# Mutating a minibinder against bacterial acylphosphatase

The target is a bacterial acylphosphatase: MNAGVKIVVTGVVTGVGFRWFVMRTAEKLGVTGKVRNRFNGSVEIEAEGKRNALEALVGEVRIGPRMASIRGVNVEWVPYEGKFKNFDVAF

The starting minibinder: QDFDIDEFFFEVLALLGDKNEEKVRYLKRQWKRFQELRKEGKITPSLYFDFVEDLVFILREALEELQ

Predicted structure:
């Protein structure tokens, strides 16, 4: 079953390779979407794909790359819309 | 002497070489998008530093893997 998810990660999460980590993880899991840094220092992820692959993505994001210090991970499940062709870093 | 992002980008690619194909592909995709935004006049200081941080991080990770 296809789904969508919005994830917001807070903490010391910019400048630590979080976007590379997310993009590599998303490619392995076969999910599409985008990741970007926000002005407030958080990382925002939008992803679509099979529900179980998205659940795995959320799990990996809660771990993060070794240099990150994660304070919080907010997860919002949304309907699948088919709006992404691949997984990209956004600006 | 001013920092030249174009020179730095290509120096990073040269240092990564053939053995870092996934990292090179990632950086080339980011470079293409960065250049599109630059042509449109949409590079803000935060976007600029985000891109530079990606270059530095990817190079550091590749160098650490050699150790």
């Amino acid at each position: 079953m296809n789904a969508g998810v919005k994830i917001v990660v807070t903490g010391v999460v910019t400048g630590v390779g979080f976007r590379w980590f997310v993009m590599r993880t998303a490619e392995k899991l076969g999910v599409t979407g985008k990741v970007r840094n926000r002005f407030n220092g958080s990382v925002e992820i939008e992803a679509e794909g099979k529900r179980n692959a998205l659940e795995a993505l959320v799990g990996e994001v809660r771990i993060g790359p070794r240099m990150a210090s994660i304070r919080g991970v907010n997860v919002e499940w949304v309907p699948y819309e088919g709006k992404f062709k691949n997984f990209d870093v956004a600006f | 002497q001013d920092f030249d992002i174009d020179e730095f980008f290509f120096e990073v690619l040269a240092l990564l070489g053939d053995k870092n194909e996934e990292k090179v592909r990632y950086l080339k995709r980011q470079w293409k998008r960065f250049q599109e935004l630059r042509k449109e006049g949409k590079i803000t200081p935060s976007l600029y530093f985000d891109f530079v941080e990606d270059l530095v991080f990817i190079l550091r990770e590749a160098l650490e893997e050699l150790q």

All structures and binding effects described here are computed predictions, not measurements.

## Lysine in place of Arg33, methionine in place of Phe57

The starting binder has no reliable pose, so neither Arg33 (helix 2) nor Phe57 (helix 3) has a known partner. What do these two mutations do?

Predicted affinity increases greatly, and this design becomes the template for further mutation. Lys33 forms a salt bridge with target Asp88, hydrogen-bonds to the Val89 backbone and touches Phe91. Met57 lies against the target's loop at Val16 and Gly17. Either mutation, or both, could be responsible.

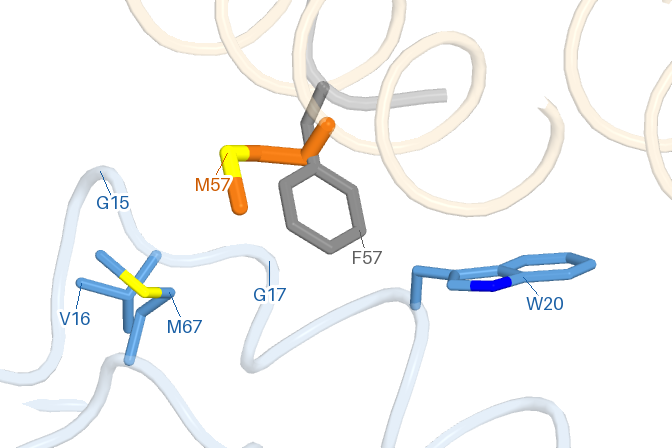
Methionine in place of Phe57 near target Val16, Gly17 and Met67, with the old side chain gray, the new one orange and target residues blue. Each close-up shows one of several predicted models, with close polar atoms joined by dashes; the description keeps to bonds found in a majority of the models.

## Isoleucine in place of Leu47

Binder Leu47, in helix 3, rests against target Phe91. Does moving its branch point matter?

The modelled interface improves markedly, and the template now carries Lys33, Met57 and Ile47. Isoleucine still touches Phe91, while binder Phe34 joins it, Gln30 bonds to the target's Val89 backbone and Glu53 meets target Gly17. The new shape may help both helices settle.

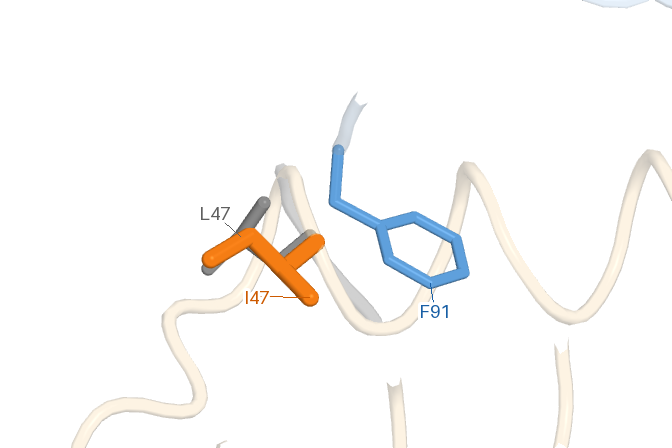
Isoleucine in place of Leu47, beside target Phe91.

## Glutamine in place of both Trp31 and Glu53

Binder Trp31 has no steady target contact. Glu53 hydrogen-bonds to target Asn37 and the backbone of Gly15, Val16 and Gly17, and pairs with Arg19. Can glutamines stand in?

The pair is predicted to be highly damaging. Gln31 stays out of contact, and Gln53 only touches Gly15. A carboxylate probably suits the loop's backbone NH groups and the arginine better than a neutral amide, though losing Trp31 could also disturb the binder's fold.

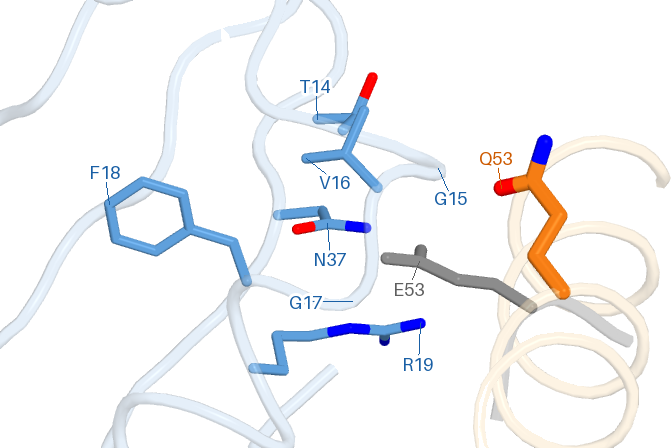
Glutamine in place of Glu53, with the target loop from Thr14 to Arg19, and Asn37.

## Valine in place of Gln30

Binder Gln30, in helix 2, bonds to the target's Val89 backbone and touches Val89 and Phe91. How does a nonpolar residue fare?

Predicted affinity decreases sharply. Val30 touches both residues, but its side chain cannot hydrogen-bond, and binder Lys33 loses its own bond to Val89. This strand apparently needs polar partners for its backbone.

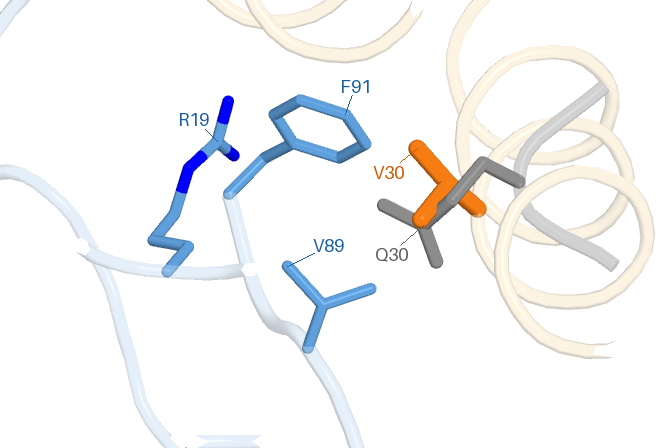
Valine in place of Gln30, with target Arg19, Val89 and Phe91.

## Phenylalanine in place of both Met57 and Ile58

Binder Met57 covers target Val16, Gly17 and Met67, while Ile58 touches Trp20. What happens with two aromatic rings here?

The predicted effect is negative. Both rings touch Trp20, but position 57 leaves Met67, and binder Glu53 loses its bonds to Val16 and Gly17. The added bulk may displace the loop contacts.

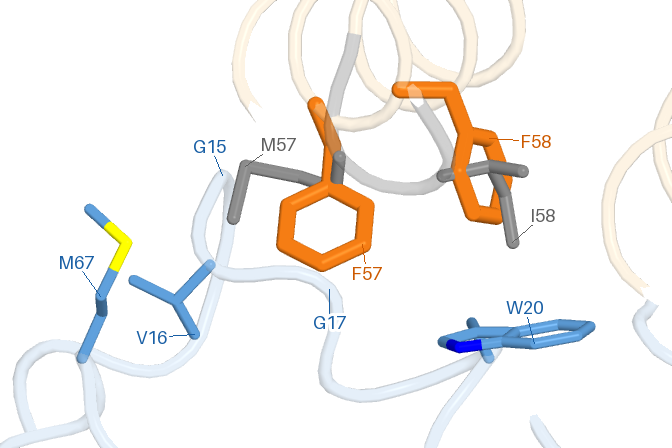
Phenylalanines in place of Met57 and Ile58, near target Val16, Gly17, Trp20 and Met67.

## Phenylalanine in place of Met57

The template's Met57 meets target Val16, Gly17 and Met67. What does the ring do by itself?

The modelled interface deteriorates badly. Phe57 keeps those partners and adds Gly15, so the contacts do not explain the result. Flexible methionine may fit the loop better than a rigid ring, which suggests it contributed to the first design's gain.

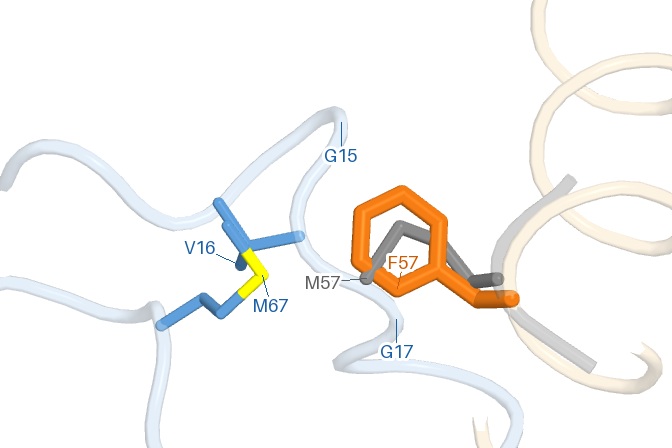
Phenylalanine in place of Met57, with target Gly15, Val16, Gly17 and Met67.

## Phenylalanine in place of Met57, arginine in place of Glu64

Binder Glu64 forms a salt bridge with target Arg66, further along helix 3 from Met57 and its loop contacts. What follows when a charge reversal accompanies the ring?

Predicted affinity decreases, though less than with Phe57 alone. Arg64 lies against the like-charged Arg66, Phe57 trades Met67 for Trp20, and binder Glu53 loses its bonds to Val16 and Gly17. Repulsion is plausible, but this comparison shows no added cost from Arg64.

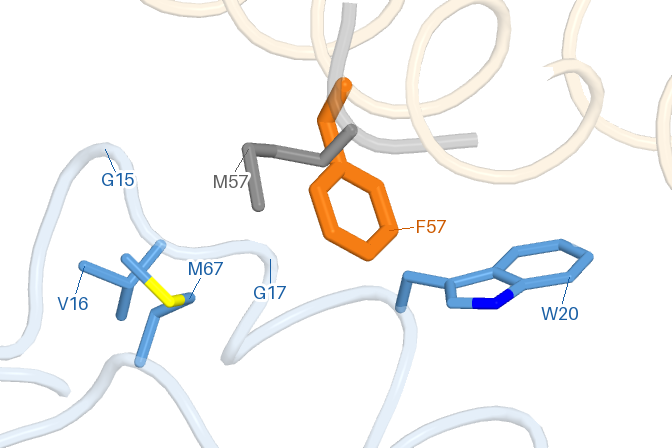
Phenylalanine in place of Met57, near target Val16, Gly17, Trp20 and Met67.

## Glutamine in place of Glu61

Binder Glu61, in helix 3, hydrogen-bonds to target Trp20 and pairs with Arg24. How does an uncharged side chain of similar size compare?

The predicted effect is strongly negative. The binder adopts another pose, in which Gln61 only grazes target Phe39 and Phe91. The salt bridge probably helps fix the template's orientation.

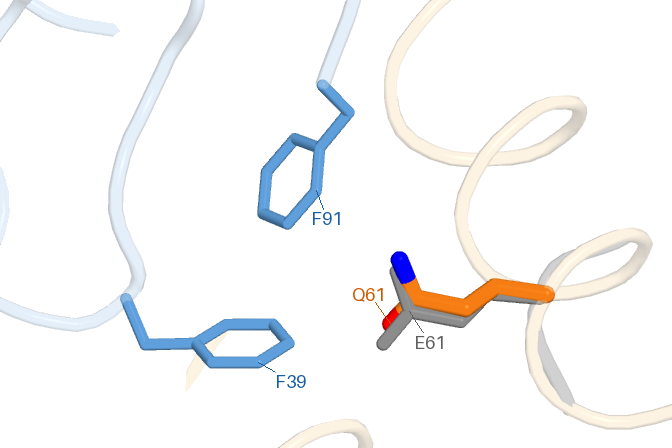
Glutamine in place of Glu61 in overlaid binders, with target Phe39 and Phe91.

## Glutamine in place of Phe49, tyrosine in place of Phe51

In helix 3, binder Phe49 has no steady target partner, while Phe51 touches target Phe91. What does more polarity bring?

The modelled interface deteriorates. Gln49 makes no steady contact, and Tyr51 still meets Phe91, but binder Phe34 no longer does. The hydroxyl may unsettle this nonpolar cluster, although Gln49 could also be responsible.

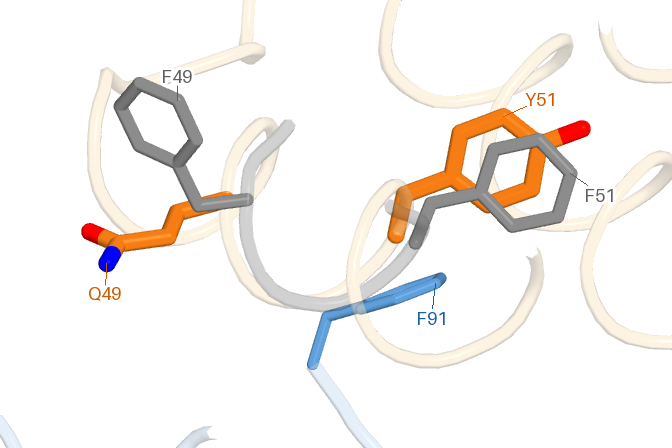
Tyrosine in place of Phe51 and glutamine in place of Phe49, with target Phe91.

## Tyrosine in place of Phe51, glutamate in place of Asp54

Binder Phe51 contacts target Phe91, and Asp54 pairs with Arg19. How do two conservative mutations play out?

They are predicted to be very damaging. Both contacts survive, but binder Asp50 shifts, gaining a salt bridge to Arg19 while losing its close fit against Arg19 and Asn37. Gln30 also loses its bond to target Val89. The longer acid may rearrange this network, though its effect cannot be separated from tyrosine's.

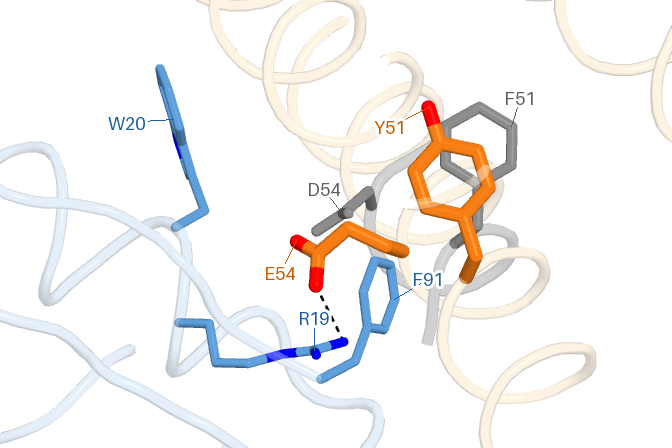
Glutamate in place of Asp54 and tyrosine in place of Phe51, with target Arg19, Trp20 and Phe91.

## Glutamine in place of Asp50

Binder Asp50 hydrogen-bonds to target Asn37, bonds through its backbone to Arg19, and touches both as well as Phe91. What does a longer, neutral residue do?

Predicted affinity decreases. Gln50 adds a hydrogen bond to Arg19 but leaves Asn37, and binder Glu53 loses its Asn37 bond too. The short aspartate seems to fit this polar cluster better.

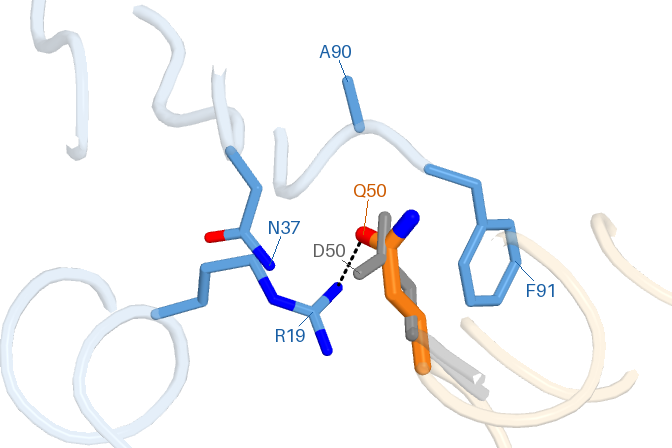
Glutamine in place of Asp50, with target Arg19, Asn37, Ala90 and Phe91.

## Isoleucine in place of Tyr26

Binder Tyr26, in helix 2, lies across target Trp20, Met23 and Val89. How does a smaller hydrophobic residue perform?

The modelled interface deteriorates severely. Ile26 keeps Trp20 and Met23 but exchanges Val89 for Glu27, and binder Gln30 loses its Val89 bond and Phe91 contact. The ring's reach probably lets it span the target's helix and strand.

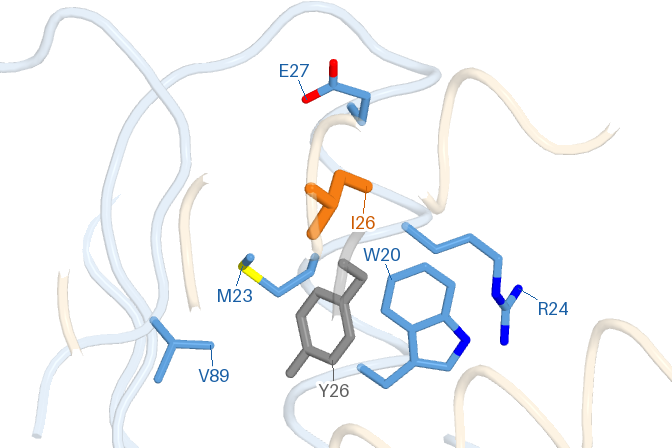
Isoleucine in place of Tyr26, with target Trp20, Met23, Glu27 and Val89.

## Glutamate in place of Tyr26

What if an acid faces target Trp20, Met23 and Val89, the partners of binder Tyr26?

Predicted affinity decreases steeply, and no reliable pose emerges. Glutamate lacks the ring's broad surface and would bring charge to a nonpolar patch, both likely drawbacks.

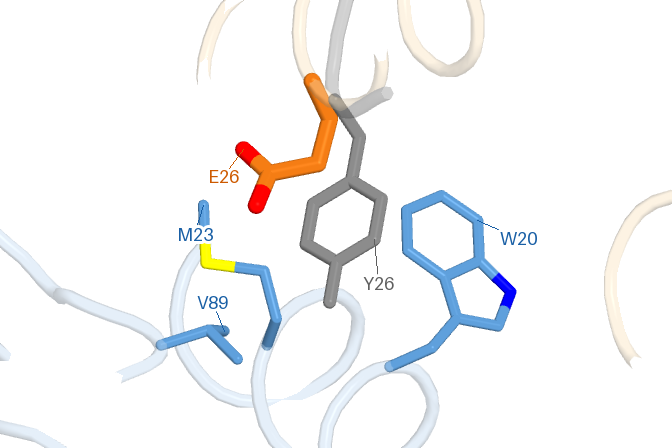
Glutamate in place of Tyr26 in overlaid binders, with target Trp20, Met23 and Val89.

## Arginine in place of Lys23, isoleucine in place of Arg29

In helix 2, binder Lys23 touches target Trp20, and Arg29 pairs with target Glu27. What comes of changing both?

The predicted effect is heavily negative. The binder docks differently, with Arg23 against target Phe39 and Ile29 lacking a steady partner. The lost salt bridge may contribute, but neither mutation is isolated.

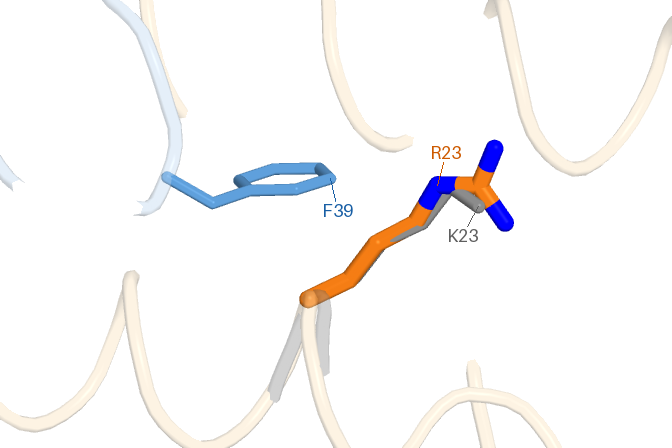
Arginine in place of Lys23 in overlaid binders, with target Phe39.

## Arginine in place of Lys23, phenylalanine in place of Met57

Binder Lys23 meets target Trp20, while Met57 meets Val16, Gly17 and Met67. How does this combination fare?

It is predicted to be severely damaging. Both positions keep their partners, but Arg23 sits near the like-charged target Arg24, and binder Glu22 leaves Trp20. Phe57 alone carries a large predicted cost, so arginine's share is unclear.

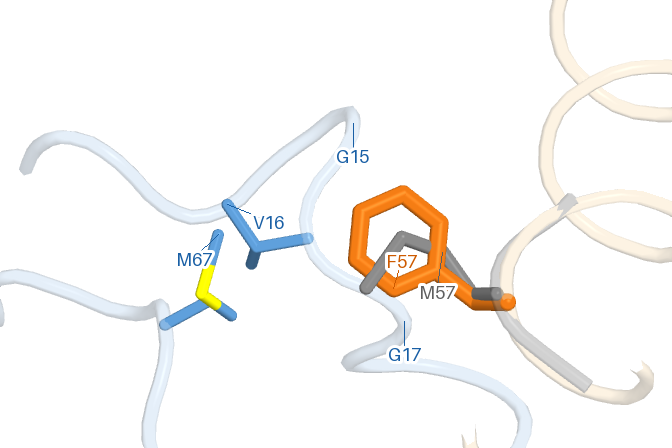
Phenylalanine in place of Met57, beside target Gly15, Val16, Gly17 and Met67.

## Aspartate in place of Glu64

Binder Glu64 reaches target Arg66 with a salt bridge. What does shortening it do?

The mutation is predicted to be tolerated, with about the same affinity, and the template keeps Glu64. Asp64 has no steady target contact, so this bridge near the helix's end probably contributes little.

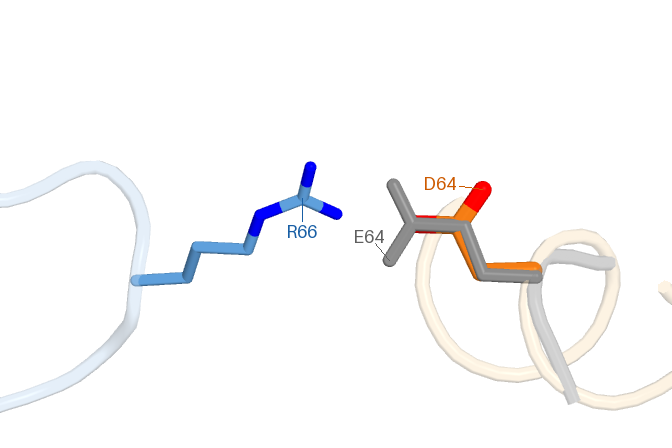
Aspartate in place of Glu64, with target Arg66.

## Valine in place of Gln30, glutamate in place of Ser46

Binder Gln30 bonds to the target's Val89 backbone, whereas Ser46, in helix 3, has no steady target contact. What is their joint effect?

Predicted affinity decreases greatly. Glu46 finds no steady partner, and the Val89 bonds from binder positions 30 and 33 disappear. This mirrors valine alone, making it the likelier cause.

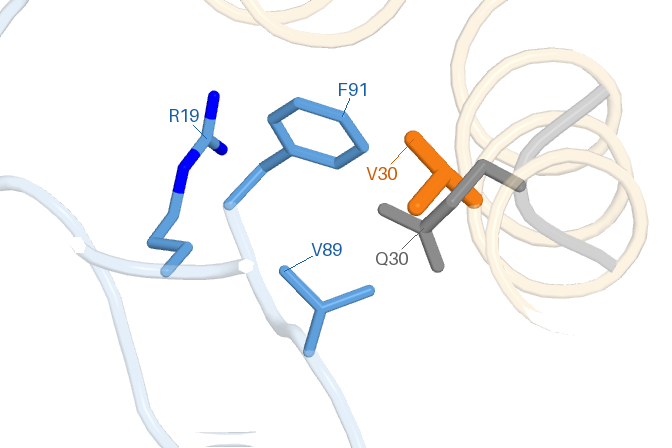
Valine in place of Gln30, near target Arg19, Val89 and Phe91.

## Alanine in place of Glu7, phenylalanine in place of Met57

Binder Glu7, in helix 1, has no steady target partner, while Met57 touches target Val16, Gly17 and Met67. Where does this pairing lead?

The modelled interface deteriorates substantially. Ala7 stays out of contact, and Phe57 keeps Val16 and Gly17 but loses Met67. The ring's fit is again the probable cause.

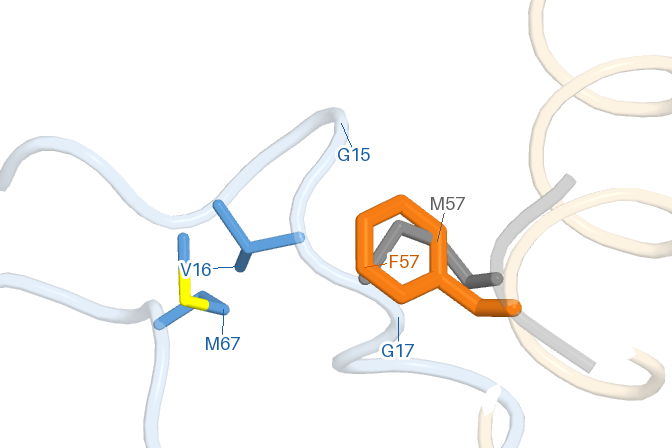
Phenylalanine in place of Met57, with the target's Gly15 to Gly17 loop and Met67.

## What this target wants from a binder

The best design carries Lys33, Ile47 and Met57, with a confidently modelled interface and far higher predicted affinity than the start: QDFDIDEFFFEVLALLGDKNEEKVRYLKRQWKKFQELRKEGKITPSIYFDFVEDLVMILREALEELQ

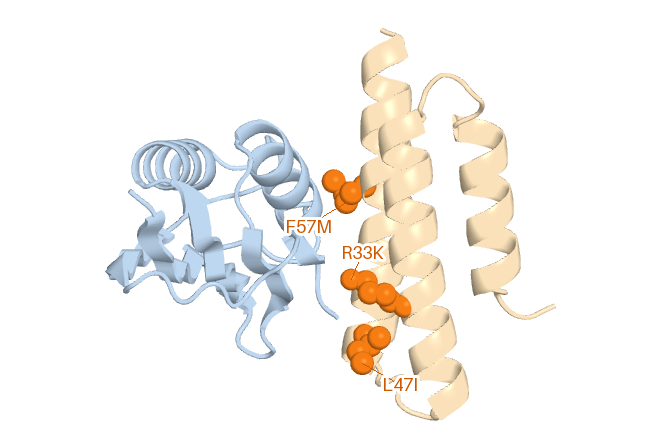
The whole complex, with the target pale blue, the binder pale orange and side chains that differ from the start as orange spheres.

On binder helix 2, the predictions favor a broad ring at 26 over target Trp20, Met23 and Val89, and a hydrogen-bonding glutamine at 30 for the Val89 backbone. Lys33 adds a bond there and a salt bridge to target Asp88, though it is never tested alone.

On helix 3, they favor isoleucine over leucine at 47, in the nonpolar cluster around target Phe91, and flexible methionine at 57 against Val16, Gly17 and Met67. Acids suit the polar sites: Asp50 at target Asn37 and Glu61 at Trp20 and Arg24. Paired mutations suggest, less firmly, keeping Glu53 at the loop backbone and Asp54 at Arg19. Position 64 accepts either acid.

The predictions argue against phenylalanine at 57, valine at 30, isoleucine or glutamate at 26, and glutamine at 50 or 61. Keeping the same contacts is not always enough, since side-chain shape alone can greatly change predicted affinity.